User: A tryptophan on a helix stands out in this site on the target, a restriction endonuclease type IV Mrr domain-containing protein from Hyphomicrobiales. I have the sequences, numbered sequentially rather than by an antibody scheme.

Target: MPQEVVRRWGLDARASFRLIGEQIDGSFEHRGTVYLIEAKWTNARTDAASLRSFQEKAGDGFEGTRGLFVSYSGFTVEGLHAFNAKRVILMDGMDVFHALWRRISLDEVIAAKFRRGTEERRPLIQVSELFPQ

Starting nanobody: QVQLQESGGGLVQAGGSLRLSCAGSGRSLSDYDVAWFRQAPGKEREFVSSIYVIGGLIVYRDSVKGRFTIARDNAANAVYLQMNSLKPEDTAVYYCAAQRGDSPDTYWGQGTQVTVSS

Structure prediction before any mutation:
Amino acid sequence: MPQEVVRRWGLDARASFRLIGEQIDGSFEHRGTVYLIEAKWTNARTDAASLRSFQEKAGDGFEGTRGLFVSYSGFTVEGLHAFNAKRVILMDGMDVFHALWRRISLDEVIAAKFRRGTEERRPLIQVSELFPQ
Amino acid sequence: QVQLQESGGGLVQAGGSLRLSCAGSGRSLSDYDVAWFRQAPGKEREFVSSIYVIGGLIVYRDSVKGRFTIARDNAANAVYLQMNSLKPEDTAVYYCAAQRGDSPDTYWGQGTQVTVSS
Repeated sequence: MPQEVVRRWGLDARASFRLIGEQIDGSFEHRGTVYLIEAKWTNARTDAASLRSFQEKAGDGFEGTRGLFVSYSGFTVEGLHAFNAKRVILMDGMDVFHALWRRISLDEVIAAKFRRGTEERRPLIQVSELFPQ
Repeated sequence: QVQLQESGGGLVQAGGSLRLSCAGSGRSLSDYDVAWFRQAPGKEREFVSSIYVIGGLIVYRDSVKGRFTIARDNAANAVYLQMNSLKPEDTAVYYCAAQRGDSPDTYWGQGTQVTVSS
């Protein structure tokens, strides 16, 4: 995840993270809830194994810990079909574009994705649908 | 205010290439996030690609990844969209749009027609 996304979402002021090449691992707080964040800014789709590993980390966290997984190139069909974590939000490169271009804060994206994702059981409900315009 | 003019559209056979240009005037595009959109008849305008001011962040819609390349040329005050391996479904009017990070205003060009024949 590029440093500009980190700064526009204020993660540099409120998050602890490590930048390893085109990947970010870290955590931040949103409304009293701790989120683990993992971001992959590569041309490869994120597969089921990577998602399971992240789900386990979020599940091992402190009571009520959630996750945010950002994959620039999105996710494999098998990864999405196998994905069932209720505490993890998924984002792809299109979600990042819409949030930045439309000036939608990370907090707004998180709130909308959890609400609609839970109601509709859609692990990758997109920002463009959540915020039509 | 920045004014935008697209060029480089035309008729091309499937598998061919085109290079679109988004030329800015009035202001330097170096201060603007720039995106390409396209709109086919009877369809909603859709995002194609964007390039951001800081860090050169680039985003592509999934269906064009690996075929299209966006680039900024500040010396020419322009943003380009190199379109390779064109398909009939890429047929649309292509628009560039520009935003400054500190303003809600979006500036649009007038569009350039791209037609891909089979």

How does the nanobody meet that tryptophan?

Advisor: It is target W101, and binder F37, A35, A97 and Q99 lie against it. The site also includes target F97 and L100, helical E4 and R8, and loop residues W41, Y72 and R103. All structures and binding changes here are computed, and none is confirmed by measurement.

User: What does G101Y do in the binder's CDR3?

Advisor: It is predicted to leave binding about the same. The glycine's backbone hydrogen-bonds to target R103. Tyrosine keeps that bond and leans on target R8, while binder V59 reaches target Y72, but the extra contact brings no clear benefit. The starting sequence remains the working design.

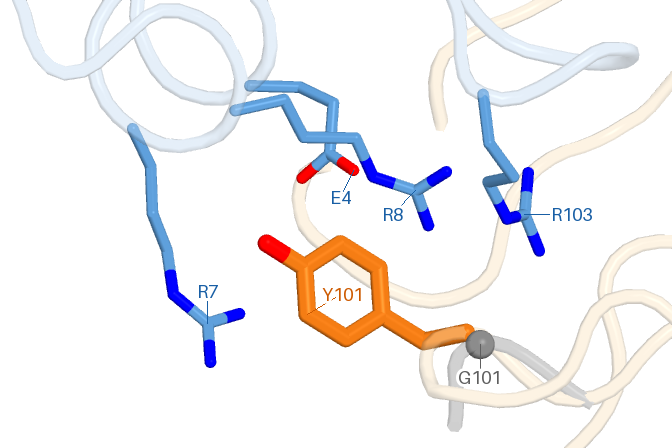
G101Y near target R8 and R103, with the old side chain gray, the new one orange and target residues blue. Here and below, any dashes link polar atoms that lie close in one sampled model; some don't hold up in repeat predictions, and the text doesn't count them.

User: And S50T, in CDR2?

Advisor: Predicted binding hardly changes, so serine stays. Threonine rests on target F97 just as serine does, and its added methyl group finds no new partner. Elsewhere, binder F37 loses touch with target F97, and binder L57 with target P2.

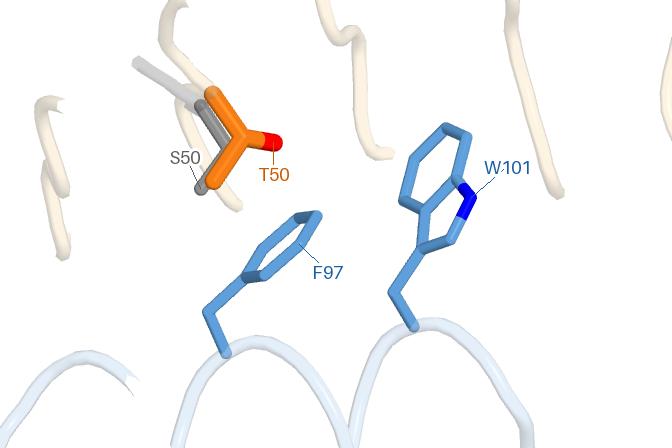
S50T beside target F97 and W101.

User: What about G101P?

Advisor: This variant is also predicted to bind much like the start and is not kept. Proline holds the backbone bond to target R103 and adds contact with target R8. Binder I54 gains a backbone hydrogen bond to target E4 and binder V59 meets target Y72, while binder L57 leaves target P2. The position apparently does not need glycine's flexibility.

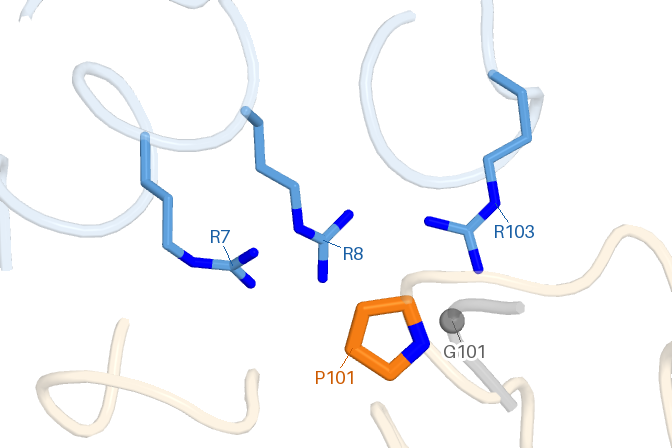
G101P with target R7, R8 and R103.

User: How does S50R fare?

Advisor: It is predicted to impair binding severely and is dropped. Serine sits against target F97, but with arginine no reliable binding arrangement emerges. A long, charged side chain is probably hard to bury against that aromatic surface.

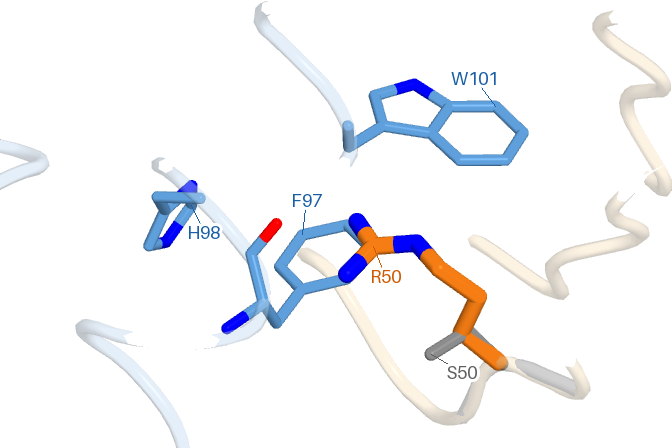
S50R laid onto the earlier design's pose, by target F97, H98 and W101.

User: And the opposite charge, S50D?

Advisor: That too is predicted to impair binding sharply, and serine stays. Again the model cannot place the nanobody with confidence. Since both charges fare badly next to target F97, the likely cost is stripping water from a charged group with nothing to pair it with.

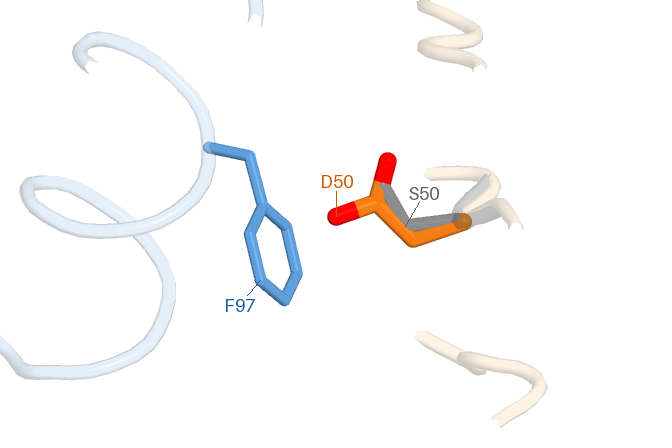
S50D overlaid on the earlier design's pose, next to target F97.

User: What happens with G55Y, also in CDR2?

Advisor: The mutation is predicted to impair binding and is left behind. The glycine has no steady contact with the target, and the variant's placement is uncertain, so contacts offer no explanation. The loop may need a backbone shape that glycine adopts more easily.

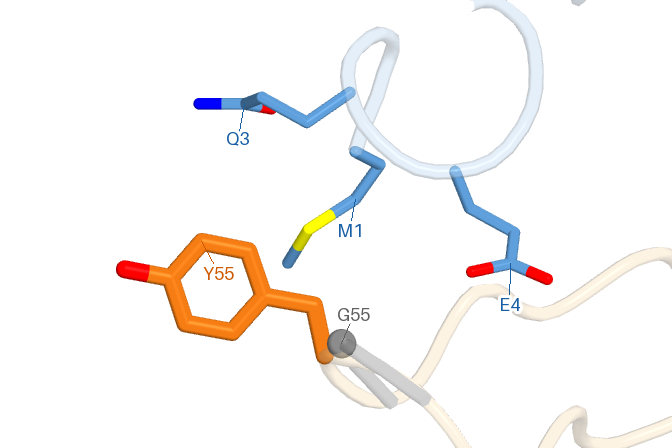
G55Y near target M1, Q3 and E4.

User: What about D33T in CDR1?

Advisor: It is predicted to impair binding greatly, so aspartate is retained. Binder D33 forms a salt bridge with target R8, which neutral threonine cannot reproduce. No dependable complex emerges, suggesting that the charge pair helps anchor the nanobody.

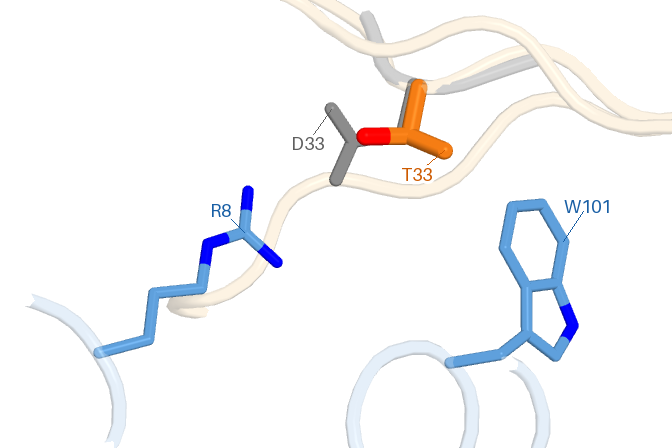
D33T placed on the earlier design's pose, with target R8 and W101.

User: And I54S in CDR2?

Advisor: I54S is predicted to improve binding and enters the working design. Isoleucine lies against target R7, whereas serine only grazes target E4. A small polar group may suit this charged stretch better than a hydrophobic one, though such light contact does not settle the reason.

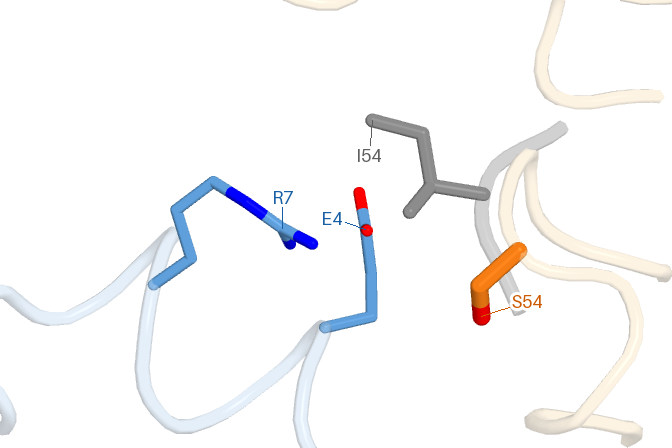
I54S alongside target E4 and R7.

User: What does G101L do on that background?

Advisor: Leucine is predicted to improve binding and is carried forward. It rests on target R8, although glycine's backbone bond to target R103 is absent from this model. Tyrosine and proline also reach R8 without a gain, so that contact alone is no explanation. Leucine may fit the arginine's hydrocarbon stem better, but it also has S54 present, which they lack.

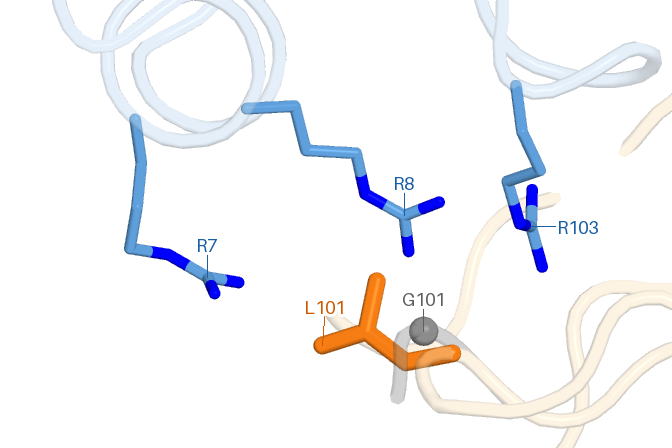
G101L with target R7, R8 and R103.

User: How about A35S in CDR1?

Advisor: This mutation is predicted to impair binding heavily, and alanine stays. Its methyl group sits against target W101, while the serine variant yields no trustworthy pose. Even one hydroxyl may be costly if buried beside the ring without a hydrogen-bond partner.

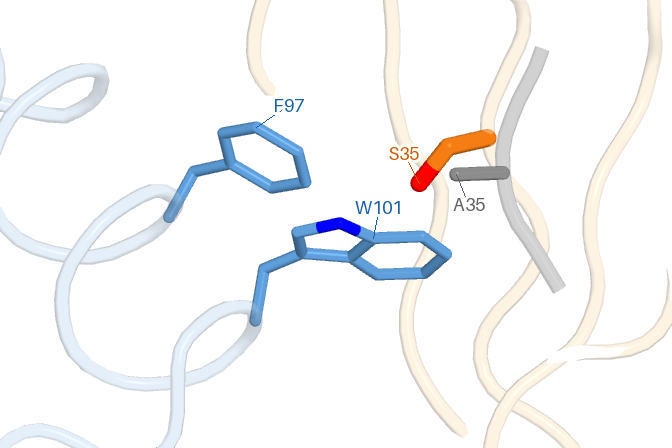
A35S laid onto the earlier design's pose, beside target F97 and W101.

User: What is the result for S50F?

Advisor: It is predicted to improve binding and joins the working design. Where serine touches only target F97, phenylalanine spans target F97, L100 and W101. Binder Y52 shifts from target L100 to E4 and R8, and binder V59 meets target Y72. The ring plausibly fills a hydrophobic hollow that serine and threonine leave open and that disfavors charge.

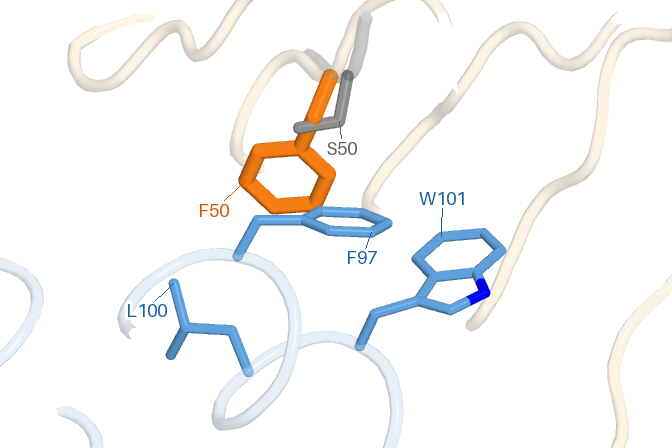
S50F among target F97, L100 and W101.

User: And Y52F, nearby in CDR2?

Advisor: Predicted binding is essentially unchanged, so the variant is not adopted. Tyrosine lies against target E4 and R8 and hydrogen-bonds to R8. Phenylalanine gives up that bond but adds target V5 and L100. Binder D33 loses contact with target W101, and binder S54 its hydrogen bond to target E4. The tyrosine hydroxyl seems dispensable.

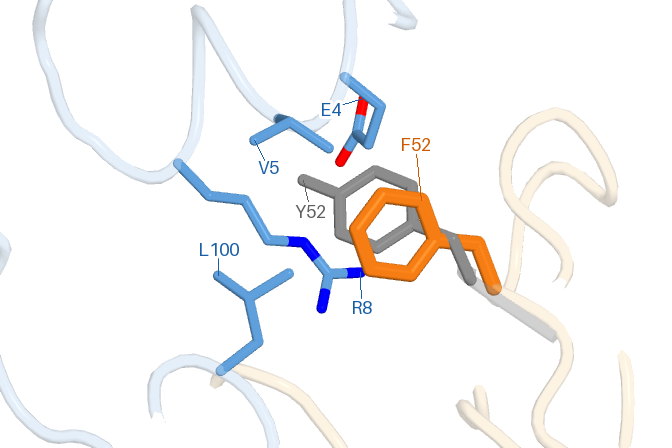
Y52F with target E4, V5, R8 and L100.

User: What about Y52V?

Advisor: Valine is predicted to improve binding, and the working design takes it. It still touches target E4 and R8, without tyrosine's hydrogen bond, and binder D33 and S54 lose the same contacts as with phenylalanine. Here, though, binder F37 gains target F97 and binder T106 gains target W101. A smaller side chain may let the nanobody settle more closely onto those rings.

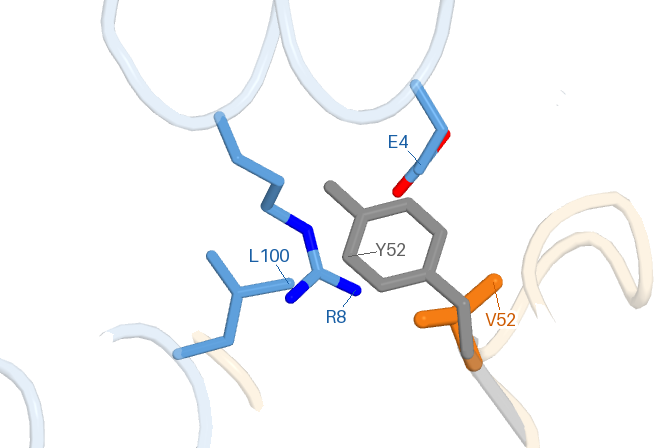
Y52V near target E4, R8 and L100.

User: Does I58M in CDR2 make a difference?

Advisor: It is predicted to have little effect on binding, and isoleucine remains. Either residue merely brushes target W41 and Y72, suggesting a peripheral position. Binder S54 regains its bond to target E4, while binder F37 loses target F97 and binder Q99 loses a hydrogen bond to target R103.

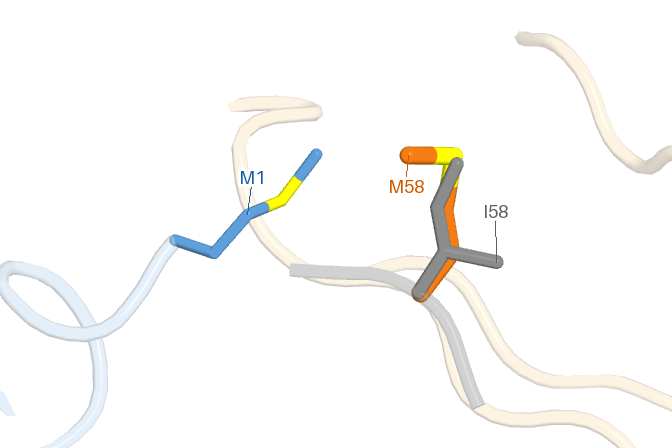
I58M with target M1.

User: What comes of D33H?

Advisor: Histidine is predicted to impair binding markedly and is discarded. It touches target E4 and W101 but forfeits aspartate's salt bridge to target R8. Binder L101 picks up target E4, while binder L57 loses target E4 and V5 and binder F37 loses target F97. Together with D33T, this points to a need for negative charge here.

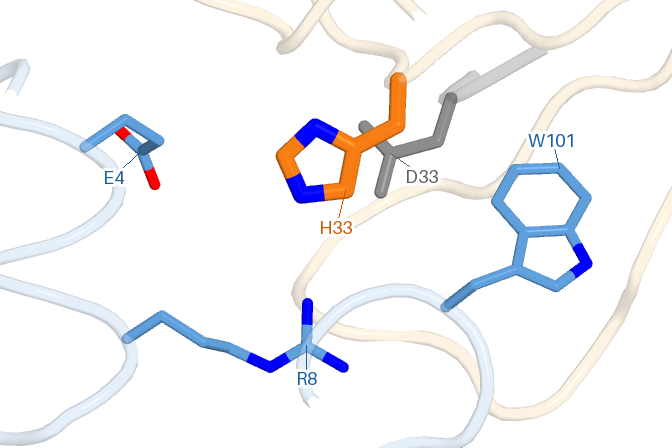
D33H with target E4, R8 and W101.

User: And L57R in CDR2?

Advisor: It is predicted to impair binding substantially, so leucine stays. Leucine nestles among target M1, E4, V5 and W41, whereas arginine only skims target M1, E22 and W41. Binder F37 and T106 also lose target F97 and W101, respectively. Despite the nearby glutamates, this spot seems to favor close hydrophobic packing.

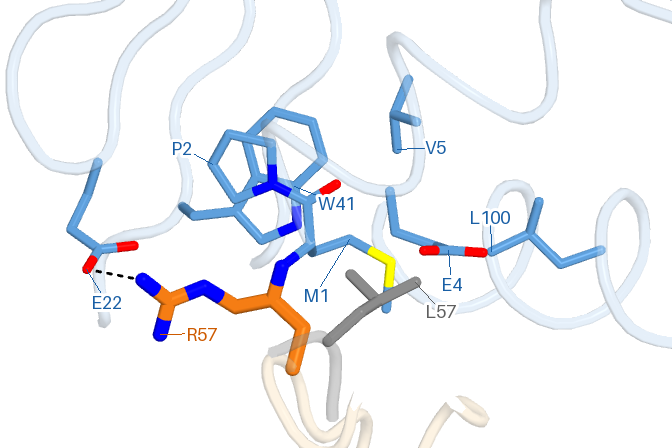
L57R surrounded by target M1, P2, E4, V5, E22, W41 and L100.

User: What does F50W do?

Advisor: Binding is predicted to stay level, and phenylalanine is kept. Tryptophan covers the same target residues, F97, L100 and W101. The hollow appears to accept a larger ring without rewarding it.

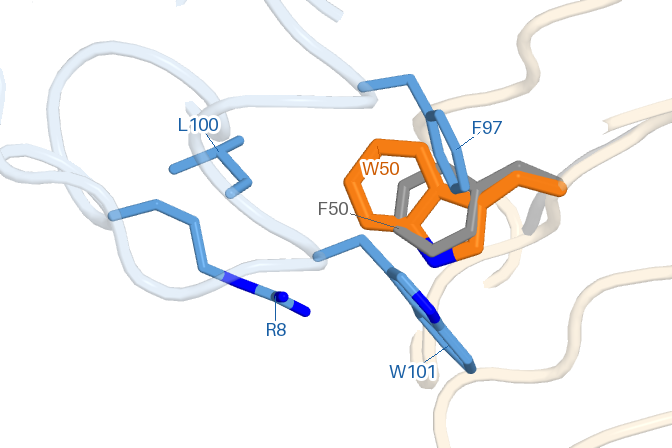
F50W with target R8, F97, L100 and W101.

User: And S103G in the binder's CDR3?

Advisor: No real change in binding is predicted, so serine remains. Both residues hydrogen-bond to target R103 through their backbone, which probably explains why the side chain matters little.

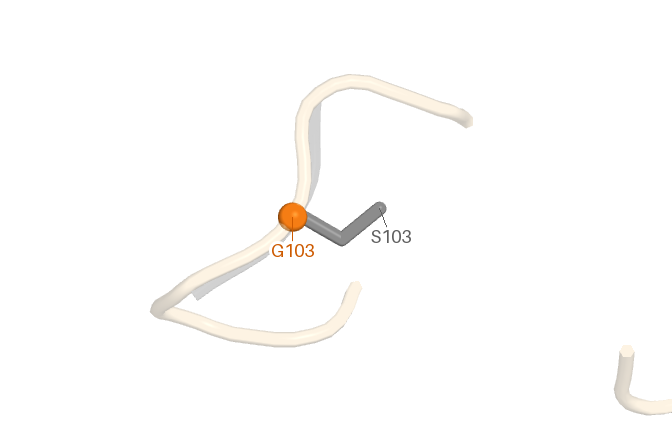
S103G, with no target residue close enough to be drawn.

User: Which design comes out best overall?

Advisor: The one carrying S50F+Y52V+I54S+G101L. The combination is predicted to improve binding greatly over the start, with a confidently modelled interface.

Its sequence is: QVQLQESGGGLVQAGGSLRLSCAGSGRSLSDYDVAWFRQAPGKEREFVSFIVVSGGLIVYRDSVKGRFTIARDNAANAVYLQMNSLKPEDTAVYYCAAQRLDSPDTYWGQGTQVTVSS

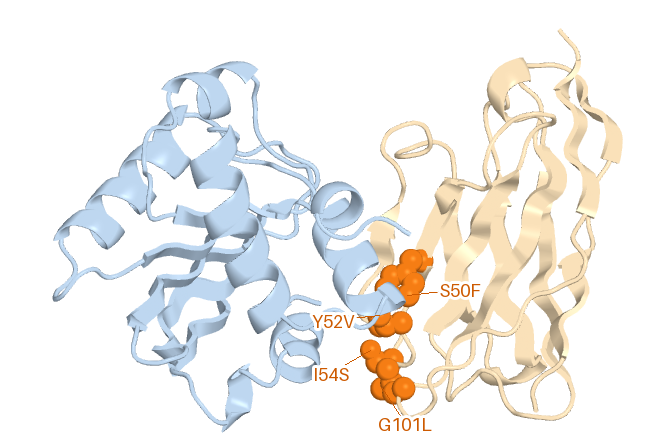
The whole final complex, target pale blue and binder pale orange, with side chains that differ from the start as orange spheres.

User: So what does this target want from a binder?

Advisor: The predictions favor a hydrophobic core over target F97, L100 and W101, with an aromatic ring at binder position 50 and alanine at 35, supported by binder F37, F47 and V59. Around target E4 and R8, they favor aspartate at binder 33 for the salt bridge, compact valine at 52, small polar serine at 54 and leucine at 101. Leucine also suits binder 57, against target V5 and W41.

At the rim, the modelled CDR3 backbone bonds to target R103, the backbone of binder Y60 bonds to target Y72, and binder D62 pairs with target R45. Binder positions 58 and 103 tolerate the substitutions tried. The predictions argue against charge at binder 50, arginine at 57, a hydroxyl at 35, tyrosine in place of glycine at 55, and losing the acid at 33.